The target is a SnoaL-like domain-containing protein from Exiguobacterium.

Target sequence: MEPSAKHLQLQTLLSERHAYLMEGNREAMHQLLSSDFSFIDGQGRQFDAETYLDHYVDPDQIQWSNQISESMVVEVFETTALVQEIVEDHFSYGRSMYIGRFRSVSLYHWANEGWKWHFHQLTPLDPS

Starting minibinder sequence: MTEREREIEELAEELARTFADNPEKAKLYLKQMRIAQKVASDLSPEERREVLREVLEALIKAN

Modelled complex:
Amino acid sequence: MEPSAKHLQLQTLLSERHAYLMEGNREAMHQLLSSDFSFIDGQGRQFDAETYLDHYVDPDQIQWSNQISESMVVEVFETTALVQEIVEDHFSYGRSMYIGRFRSVSLYHWANEGWKWHFHQLTPLDPS
Amino acid sequence: MTEREREIEELAEELARTFADNPEKAKLYLKQMRIAQKVASDLSPEERREVLREVLEALIKAN
């Protein structure tokens, strides 16, 4: 079965999200976010679009060296898409290096013939 | 009781069972599930329940 235009556009958004994260491209990343964007990090902290960008994308605060995605599952509904994946994050923050593994759930909202990143939740995988 | 309230009650019961020995984690995760429910509010009840079950499963599998 060939992927739909909505599926292909979602794959494009996911590629752009990854690239903009690695580049620290705040302005480009901002264009992917919905106005009601909500992000919950692995510590349970909640961010809106501006605070997410400041904390996780701004190259003055954080330097991403890699984000490895595996086990991706995509489900597309009428106006929402759900993406589940396991991610391994590699970044530096405040001169410290961090590696973390998370179960990642994200939701995307279809509006104006395009997807916006709308919700993201990271849950740490490695509580012993 | 509304459909959304029923959904949250079911999630709360499962979180309480799964994290019986860590009620603070159960409370944290219920708060996260309420956010996911609000974000998925424009889905049909059937689709929303599927999304919420998958988010809940992700929380449980991380522990």
């Amino acid at each position: 079965m060939e992927p739909s235009a909505k599926h292909l556009q979602l794959q494009t958004l996911l590629s752009e999200r990854h690239a903009y994260l690695m580049e620290g491209n705040r302005e480009a990343m901002h264009q992917l976010l919905s106005s009601d964007f909500s992000f919950i990090d692995g510590q349970g902290r909640q961010f809106d679009a501006e605070t997410y960008l400041d904390h996780y994308v701004d190259p003055d605060q954080i330097q991403w060296s890699n984000q490895i995605s595996e086990s991706m599952v995509v489900e597309v509904f009428e106006t929402t898409a759900l993406v589940q994946e396991i991610v391994e994050d590699h970044f530096s923050y405040g001169r410290s290096m961090y590696i973390g593994r998370f179960r990642s759930v994200s939701l995307y909202h279809w509006a104006n013939e395009g997807w916006k990143w709308h919700f993201h939740q990271l849950t740490p995988l490695d509580p012993s | 009781m509304t459909e959304r309230e029923r959904e949250i009650e079911e999630l709360a019961e499962e979180l309480a069972r799964t994290f019986a020995d860590n009620p603070e984690k159960a409370k944290l995760y219920l708060k996260q599930m309420r956010i996911a429910q609000k974000v998925a509010s424009d889905l049909s009840p059937e689709e929303r329940r599927e999304v919420l079950r998958e988010v809940l499963e992700a929380l449980i599998k991380a522990n």

All structures here are computed, and every effect on binding is a prediction rather than a measurement.

## Candidate 1

The binder edits p.Val39Leu, p.Glu54Leu and p.Val55Ile together rank better than the start, which has no reliable placement on the target. Leu39 now rests against target His118 and Phe119, with a backbone hydrogen bond to His118, while Leu54 meets target Leu82 and Ile55 meets target Val105. The added nonpolar surface probably suits these strands. This becomes the parent sequence, the best design so far and the basis for further edits.

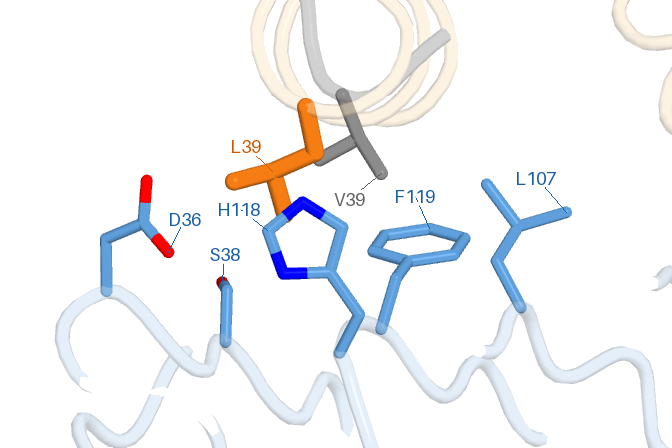
The edit p.Val39Leu is shown near target His118 and Phe119, with the old side chain gray, the new one orange and target residues blue. Each close-up shows one of several predicted models, with close polar atoms joined by dashes; only those that persist from model to model count as bonds in the text.

## Candidate 2

The edit p.Thr18Val is predicted to be advantageous and is kept. Neither side chain at this helix 1 position holds a target contact. Binder Lys61 comes near target Arg103, but like charges should repel, so the contacts do not explain the gain.

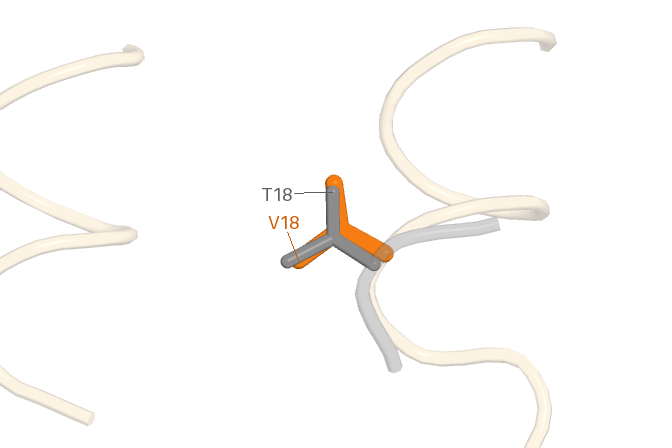
The edit p.Thr18Val is shown with no target residue nearby.

## Candidate 3

Combining p.Ala36Glu, p.Asp42Ser, p.Leu43Arg and p.Ala58Gln ranks far worse, and the set is discarded. The binder no longer docks reliably. In the parent sequence, Ala36 lies against target Phe119, Asp42 hydrogen bonds to target His109, Leu43 covers target Thr79 and Thr80, and Ala58 meets target Arg103. Putting charges at two nonpolar contact sites may be costly, though no edit is isolated.

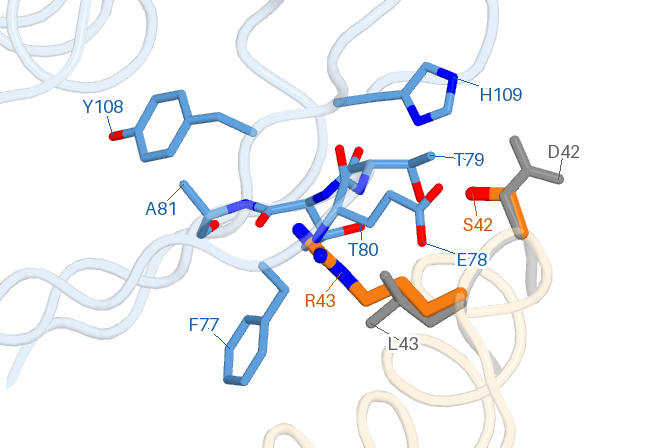
The edits p.Leu43Arg and p.Asp42Ser are overlaid on the parent's pose near target Thr79, Thr80 and His109.

## Candidate 4

With p.Lys31Asn and p.Gln32Met, the modelled interaction gets much weaker, so neither is kept. In helix 2, Asn31 loses a marginal contact with target Gln46, while Met32 still meets target Ile40 and Gln121. Farther away, binder Ile55 leaves target Leu107 and binder Leu59 leaves target Thr123, suggesting that helix 3 sits less well.

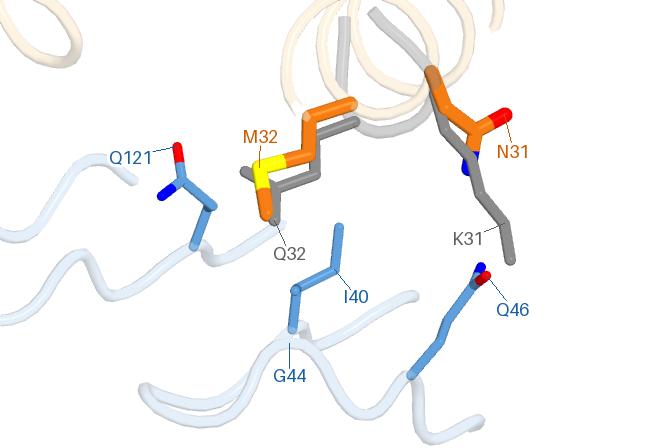
The edits p.Gln32Met and p.Lys31Asn appear beside target Ile40, Gln46 and Gln121.

## Candidate 5

The set p.Gln32Asn, p.Asp42Tyr, p.Val51Ile and p.Leu54Arg is predicted to be severely damaging and is dropped. No dependable binding arrangement remains. All four original residues touch the target, including Val51 at target Phe77 and Leu107. Placing a charged arginine by target Leu82, or a bulky tyrosine by target His109, could each contribute.

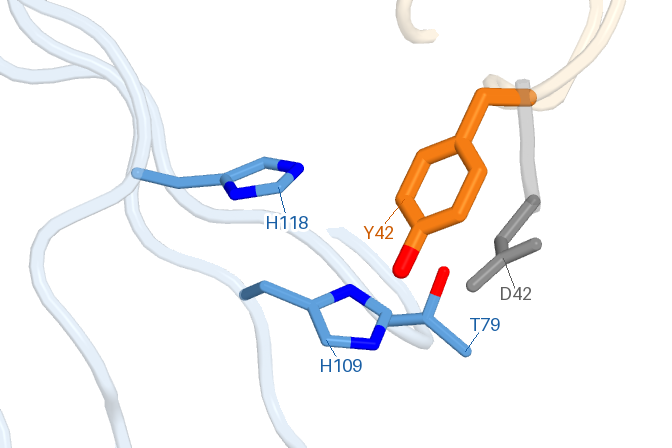
The edit p.Asp42Tyr is overlaid on the parent's pose near target Thr79, His109 and His118.

## Candidate 6

Together, p.Lys31Glu, p.Ala40Leu and p.Leu59Val are predicted to stabilize the complex and enter the parent sequence. In the binder's loop, Leu40 reaches target Leu107, which alanine does not, and binder Gln32 gains a hydrogen bond to target Gln121. These gains plausibly outweigh the losses: Glu31 has no lasting contact, Val59 only grazes target Gln121 and Thr123, and binder Ile55 leaves target Leu82 and Leu107.

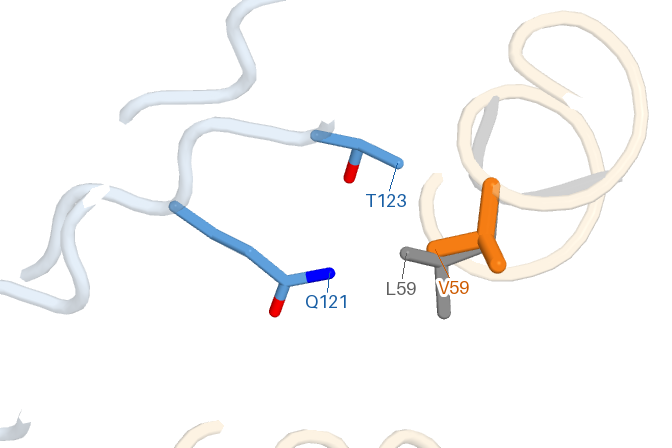
The edit p.Leu59Val appears beside target Gln121 and Thr123.

## Candidate 7

On its own, p.Asp42Glu ranks worse and is not kept. Loop residue Asp42 touches and hydrogen bonds to target His109, whereas Glu42 holds no contact. The charge is unchanged, so the extra methylene probably puts the carboxylate out of position.

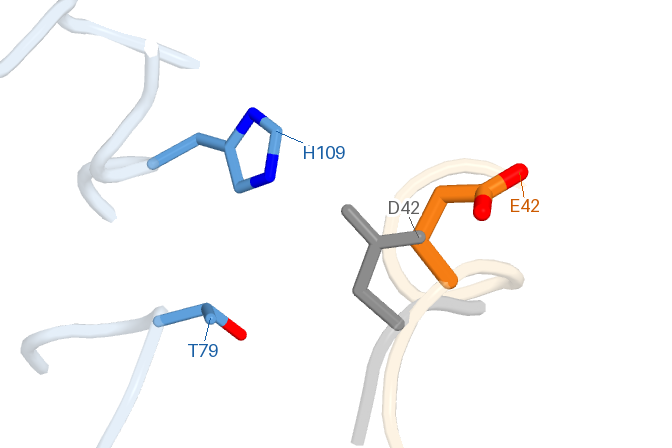
The edit p.Asp42Glu appears beside target Thr79 and His109.

## Candidate 8

The edit p.Ala20Pro is predicted to destabilize the complex, so alanine stays. Neither residue engages the target from this loop after helix 1. Proline may restrict the binder's backbone unfavorably, but the contacts offer no explanation.

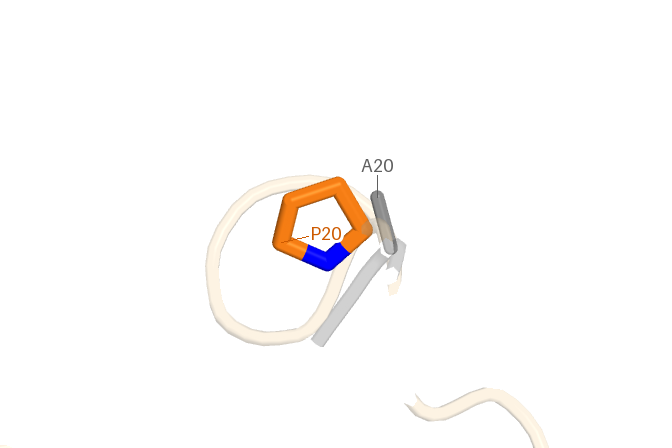
The edit p.Ala20Pro is shown with no target residue in range.

## Candidate 9

The modelled interaction gets stronger with p.Arg4Gln, p.Glu13Arg, p.Asn22Asp and p.Met33Leu, and all four are carried forward. These positions span helix 1, the following loop and helix 2, and none has a persistent target contact before or after. Any benefit is presumably indirect, perhaps through the binder's own fold.

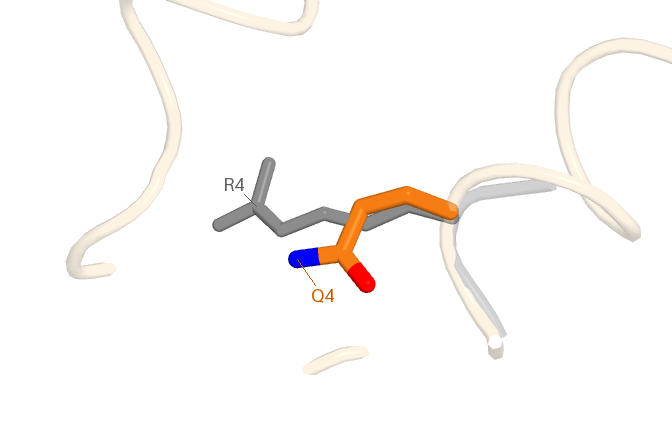
The edit p.Arg4Gln is shown with no target residue close enough to draw.

## Candidate 10

The pair p.Leu39Lys and p.Asn63Ser ranks better and joins the parent sequence. Like leucine, Lys39 lies against target His118 and Phe119, but it trades the backbone hydrogen bond to His118 for bonds to target Ser38 and the backbone of target Asp36. A nonpolar stem with a polar tip seems to suit this site. The terminal Ser63 brushes target Asp126 instead of Thr123, and may also contribute.

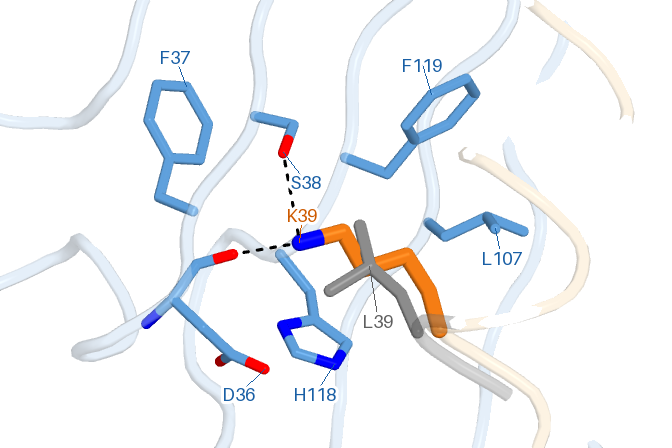
The edit p.Leu39Lys appears among target Asp36, Ser38, His118 and Phe119.

## Candidate 11

The edits p.Leu28Met, p.Val51Ala and p.Ala62Thr are predicted to be tolerated, ranking about the same, and the parent sequence stands. Binder position 28 stays out of contact, and Ala51 still touches target Phe77. Thr62 keeps target Thr123 but loses target Arg103 and a backbone hydrogen bond with target Asp126. New contacts, such as binder Leu43 with target Phe77, may compensate.

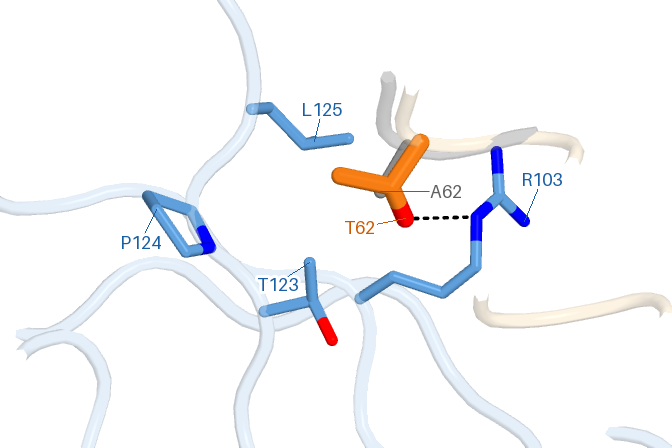
The edit p.Ala62Thr appears beside target Arg103 and Thr123.

## Candidate 12

Introducing p.Gln32Leu, p.Lys39Met and p.Val59Leu is predicted to destabilize the complex greatly, and none is retained. The binder cannot be placed with confidence. The new side chains at 32 and 39 cannot supply the hydrogen bonds to target Gln121, Asp36 and Ser38, which may help to orient helix 2.

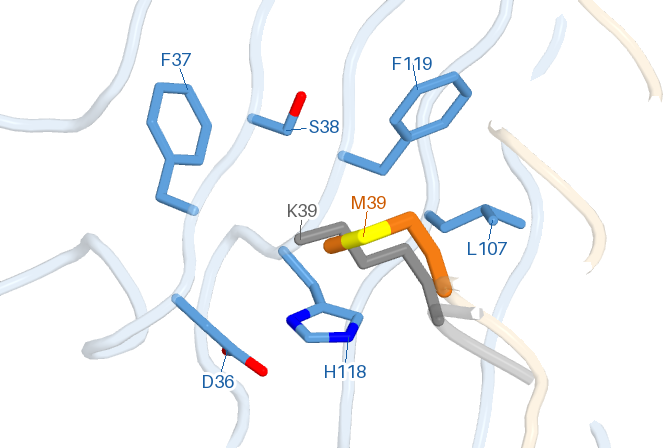
The edit p.Lys39Met is shown with target Asp36, Ser38, His118 and Phe119.

## Candidate 13

A candidate with p.Lys39Ser, p.Leu54His, p.Ala58Trp and p.Ser63Arg ranks far worse and is set aside. The binder shifts on the target. Ser39 loses the bonds to target Asp36 and Ser38, His54 leaves target Leu82 for Glu75, Phe77 and Gln84, and Arg63 holds no contact. Trp58 spreads over target Gln84 to Ile86 as well as Arg103, but new contacts apparently cannot replace the old, which include binder Asp42's bond to target His109.

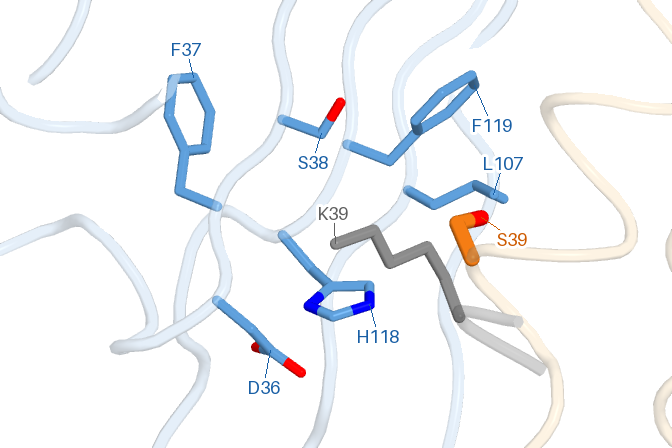
The edit p.Lys39Ser appears among target Asp36, Ser38, His118 and Phe119.

## Candidate 14

The single edit p.Ala36Trp is predicted to be highly damaging and is rejected. Ala36 in helix 2 sits against target Phe119, and with tryptophan no reliable docking remains. The likely reason is that an indole ring cannot fit where the helix lies so close to the target's strands.

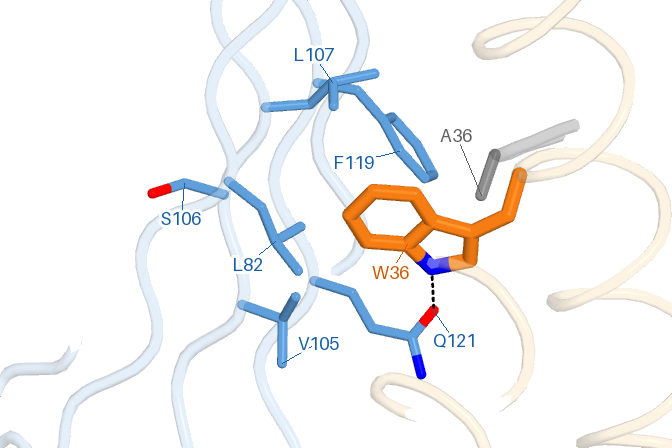
The edit p.Ala36Trp is shown with target Val105, Leu107, Phe119 and Gln121.

## Candidate 15

Pairing p.Asp42Glu with p.Ala58Gly makes the modelled interaction much weaker, and the parent sequence is unchanged. Glu42 loses the hydrogen bond to target His109. Gly58 only skims target Arg103, and binder Lys61 no longer rests on it. The drop exceeds that of p.Asp42Glu alone in an earlier parent, suggesting an added cost from glycine, which lacks a methyl group and tends to loosen helices.

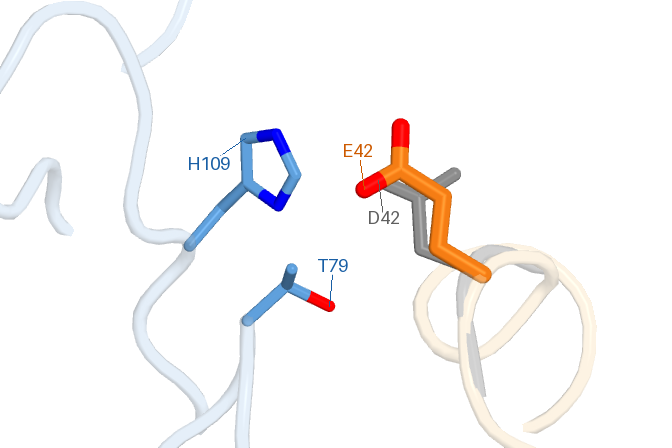
The edit p.Asp42Glu is shown with target Thr79 and His109.

## Candidate 16

The edit p.Glu47Gln is predicted to stabilize the complex and is adopted. This helix 3 residue moves its contact from target Phe77 to Glu78, and a neutral amide probably avoids repulsion from that acid. Three other binder residues gain contacts: Leu40 with target Thr80, Leu43 with target Phe77 and Ile55 with target Leu107.

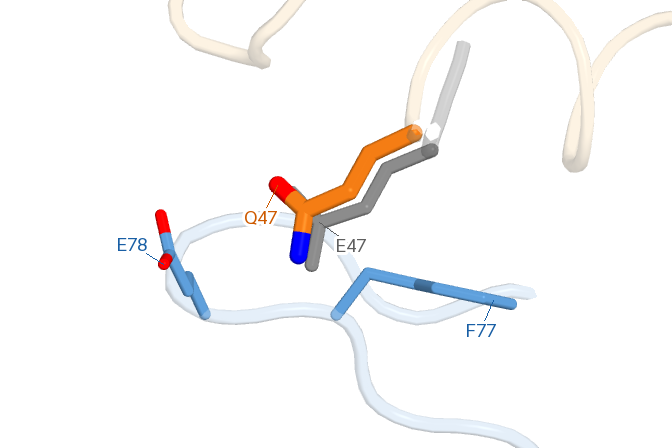
The edit p.Glu47Gln appears beside target Phe77 and Glu78.

## Candidate 17

With p.Ile55Leu and p.Ala58Ser, the design ranks far worse, and both are dropped. Leu55 keeps target Val105 but loses Leu107, while Ser58 still meets target Arg103. The binder's loop also loses contacts with target Phe77, Thr80 and His109. Altered branching or added polarity may unseat helix 3, though the two effects cannot be separated.

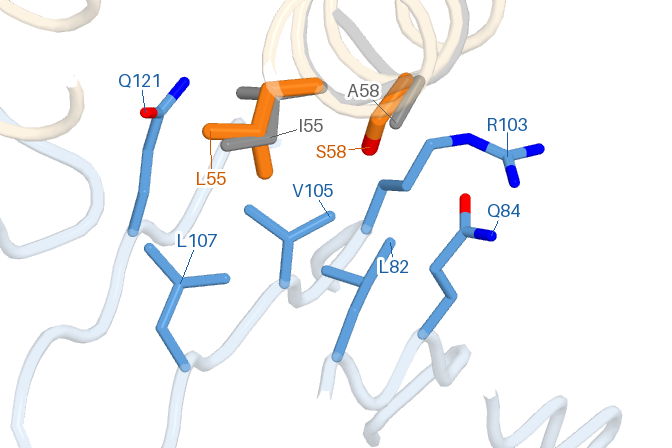
The edits p.Ile55Leu and p.Ala58Ser appear near target Arg103, Val105 and Leu107.

## Candidate 18

The combination of p.Lys39Gly, p.Leu40Met, p.Gln47Asp and p.Glu50Arg is predicted to be very damaging and is not adopted. Met40 preserves leucine's contacts, Asp47 touches target Phe77, and Arg50 forms a salt bridge with target Glu75. Gly39, however, exchanges all of lysine's contacts for a backbone hydrogen bond to target Thr80. The bond to target His109 and packing against target Arg103 also suffer, and these losses probably outweigh the salt bridge.

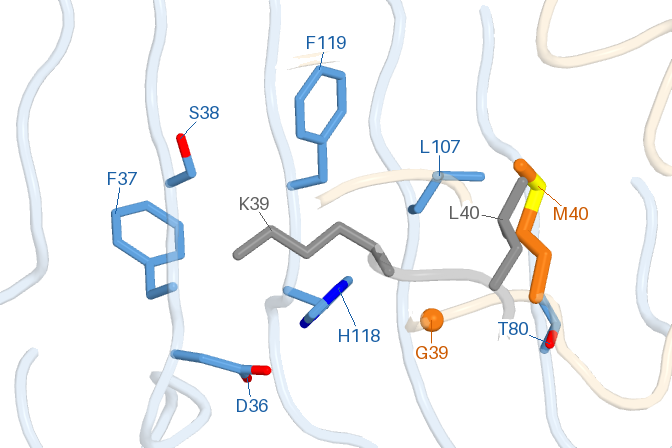
The edits p.Lys39Gly and p.Leu40Met appear near target Thr80, Leu107, His118 and Phe119.

## The resulting design

Candidate 16 is the best overall, ranking far better than the start with a confidently predicted interface.

Final sequence: MTEQEREIEELARELARVFADDPEKAKLYLEQLRIAQKKLSDLSPEQRREVLRLILEAVIKAS

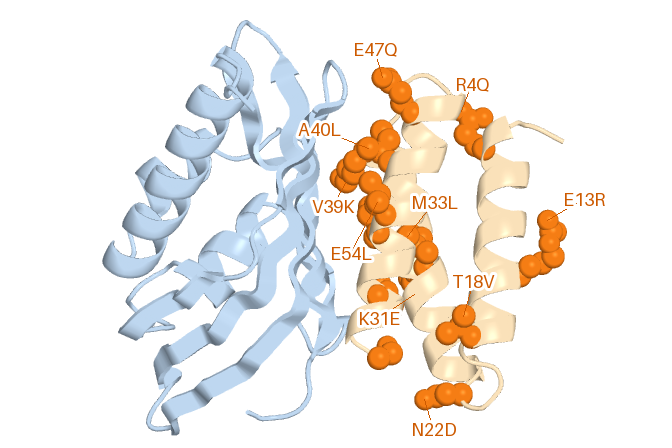
The whole complex shows the target in pale blue and the binder in pale orange, with side chains that differ from the start as orange spheres.

The predictions favor a binder that lays helix 2, helix 3 and their connecting loop across the target's strands. Nonpolar binder side chains form the center: Leu40 against target Thr80 and Leu107, Leu43 and Val51 against target Phe77, Leu54 against target Leu82, and Ile55 against target Val105 and Leu107. Alanine is favored at binder position 36, facing target Phe119, and apparently at 58, facing target Arg103, although 58 is only ever edited alongside other positions.

Around this center, the predictions favor polar groups of suitable reach: binder Gln32 for target Gln121, binder Lys39 for target Ser38 and the Asp36 backbone, and the short binder Asp42 for target His109. Neutral glutamine is preferred to glutamate at binder position 47, beside target Glu78.

Single edits argue against great bulk at binder position 36, a longer acid at 42 and proline at 20. Less directly, the predictions for combined edits discourage removing the hydrogen bonding groups at 32 and 39, placing charge at 43 or 54, and replacing alanine at 58.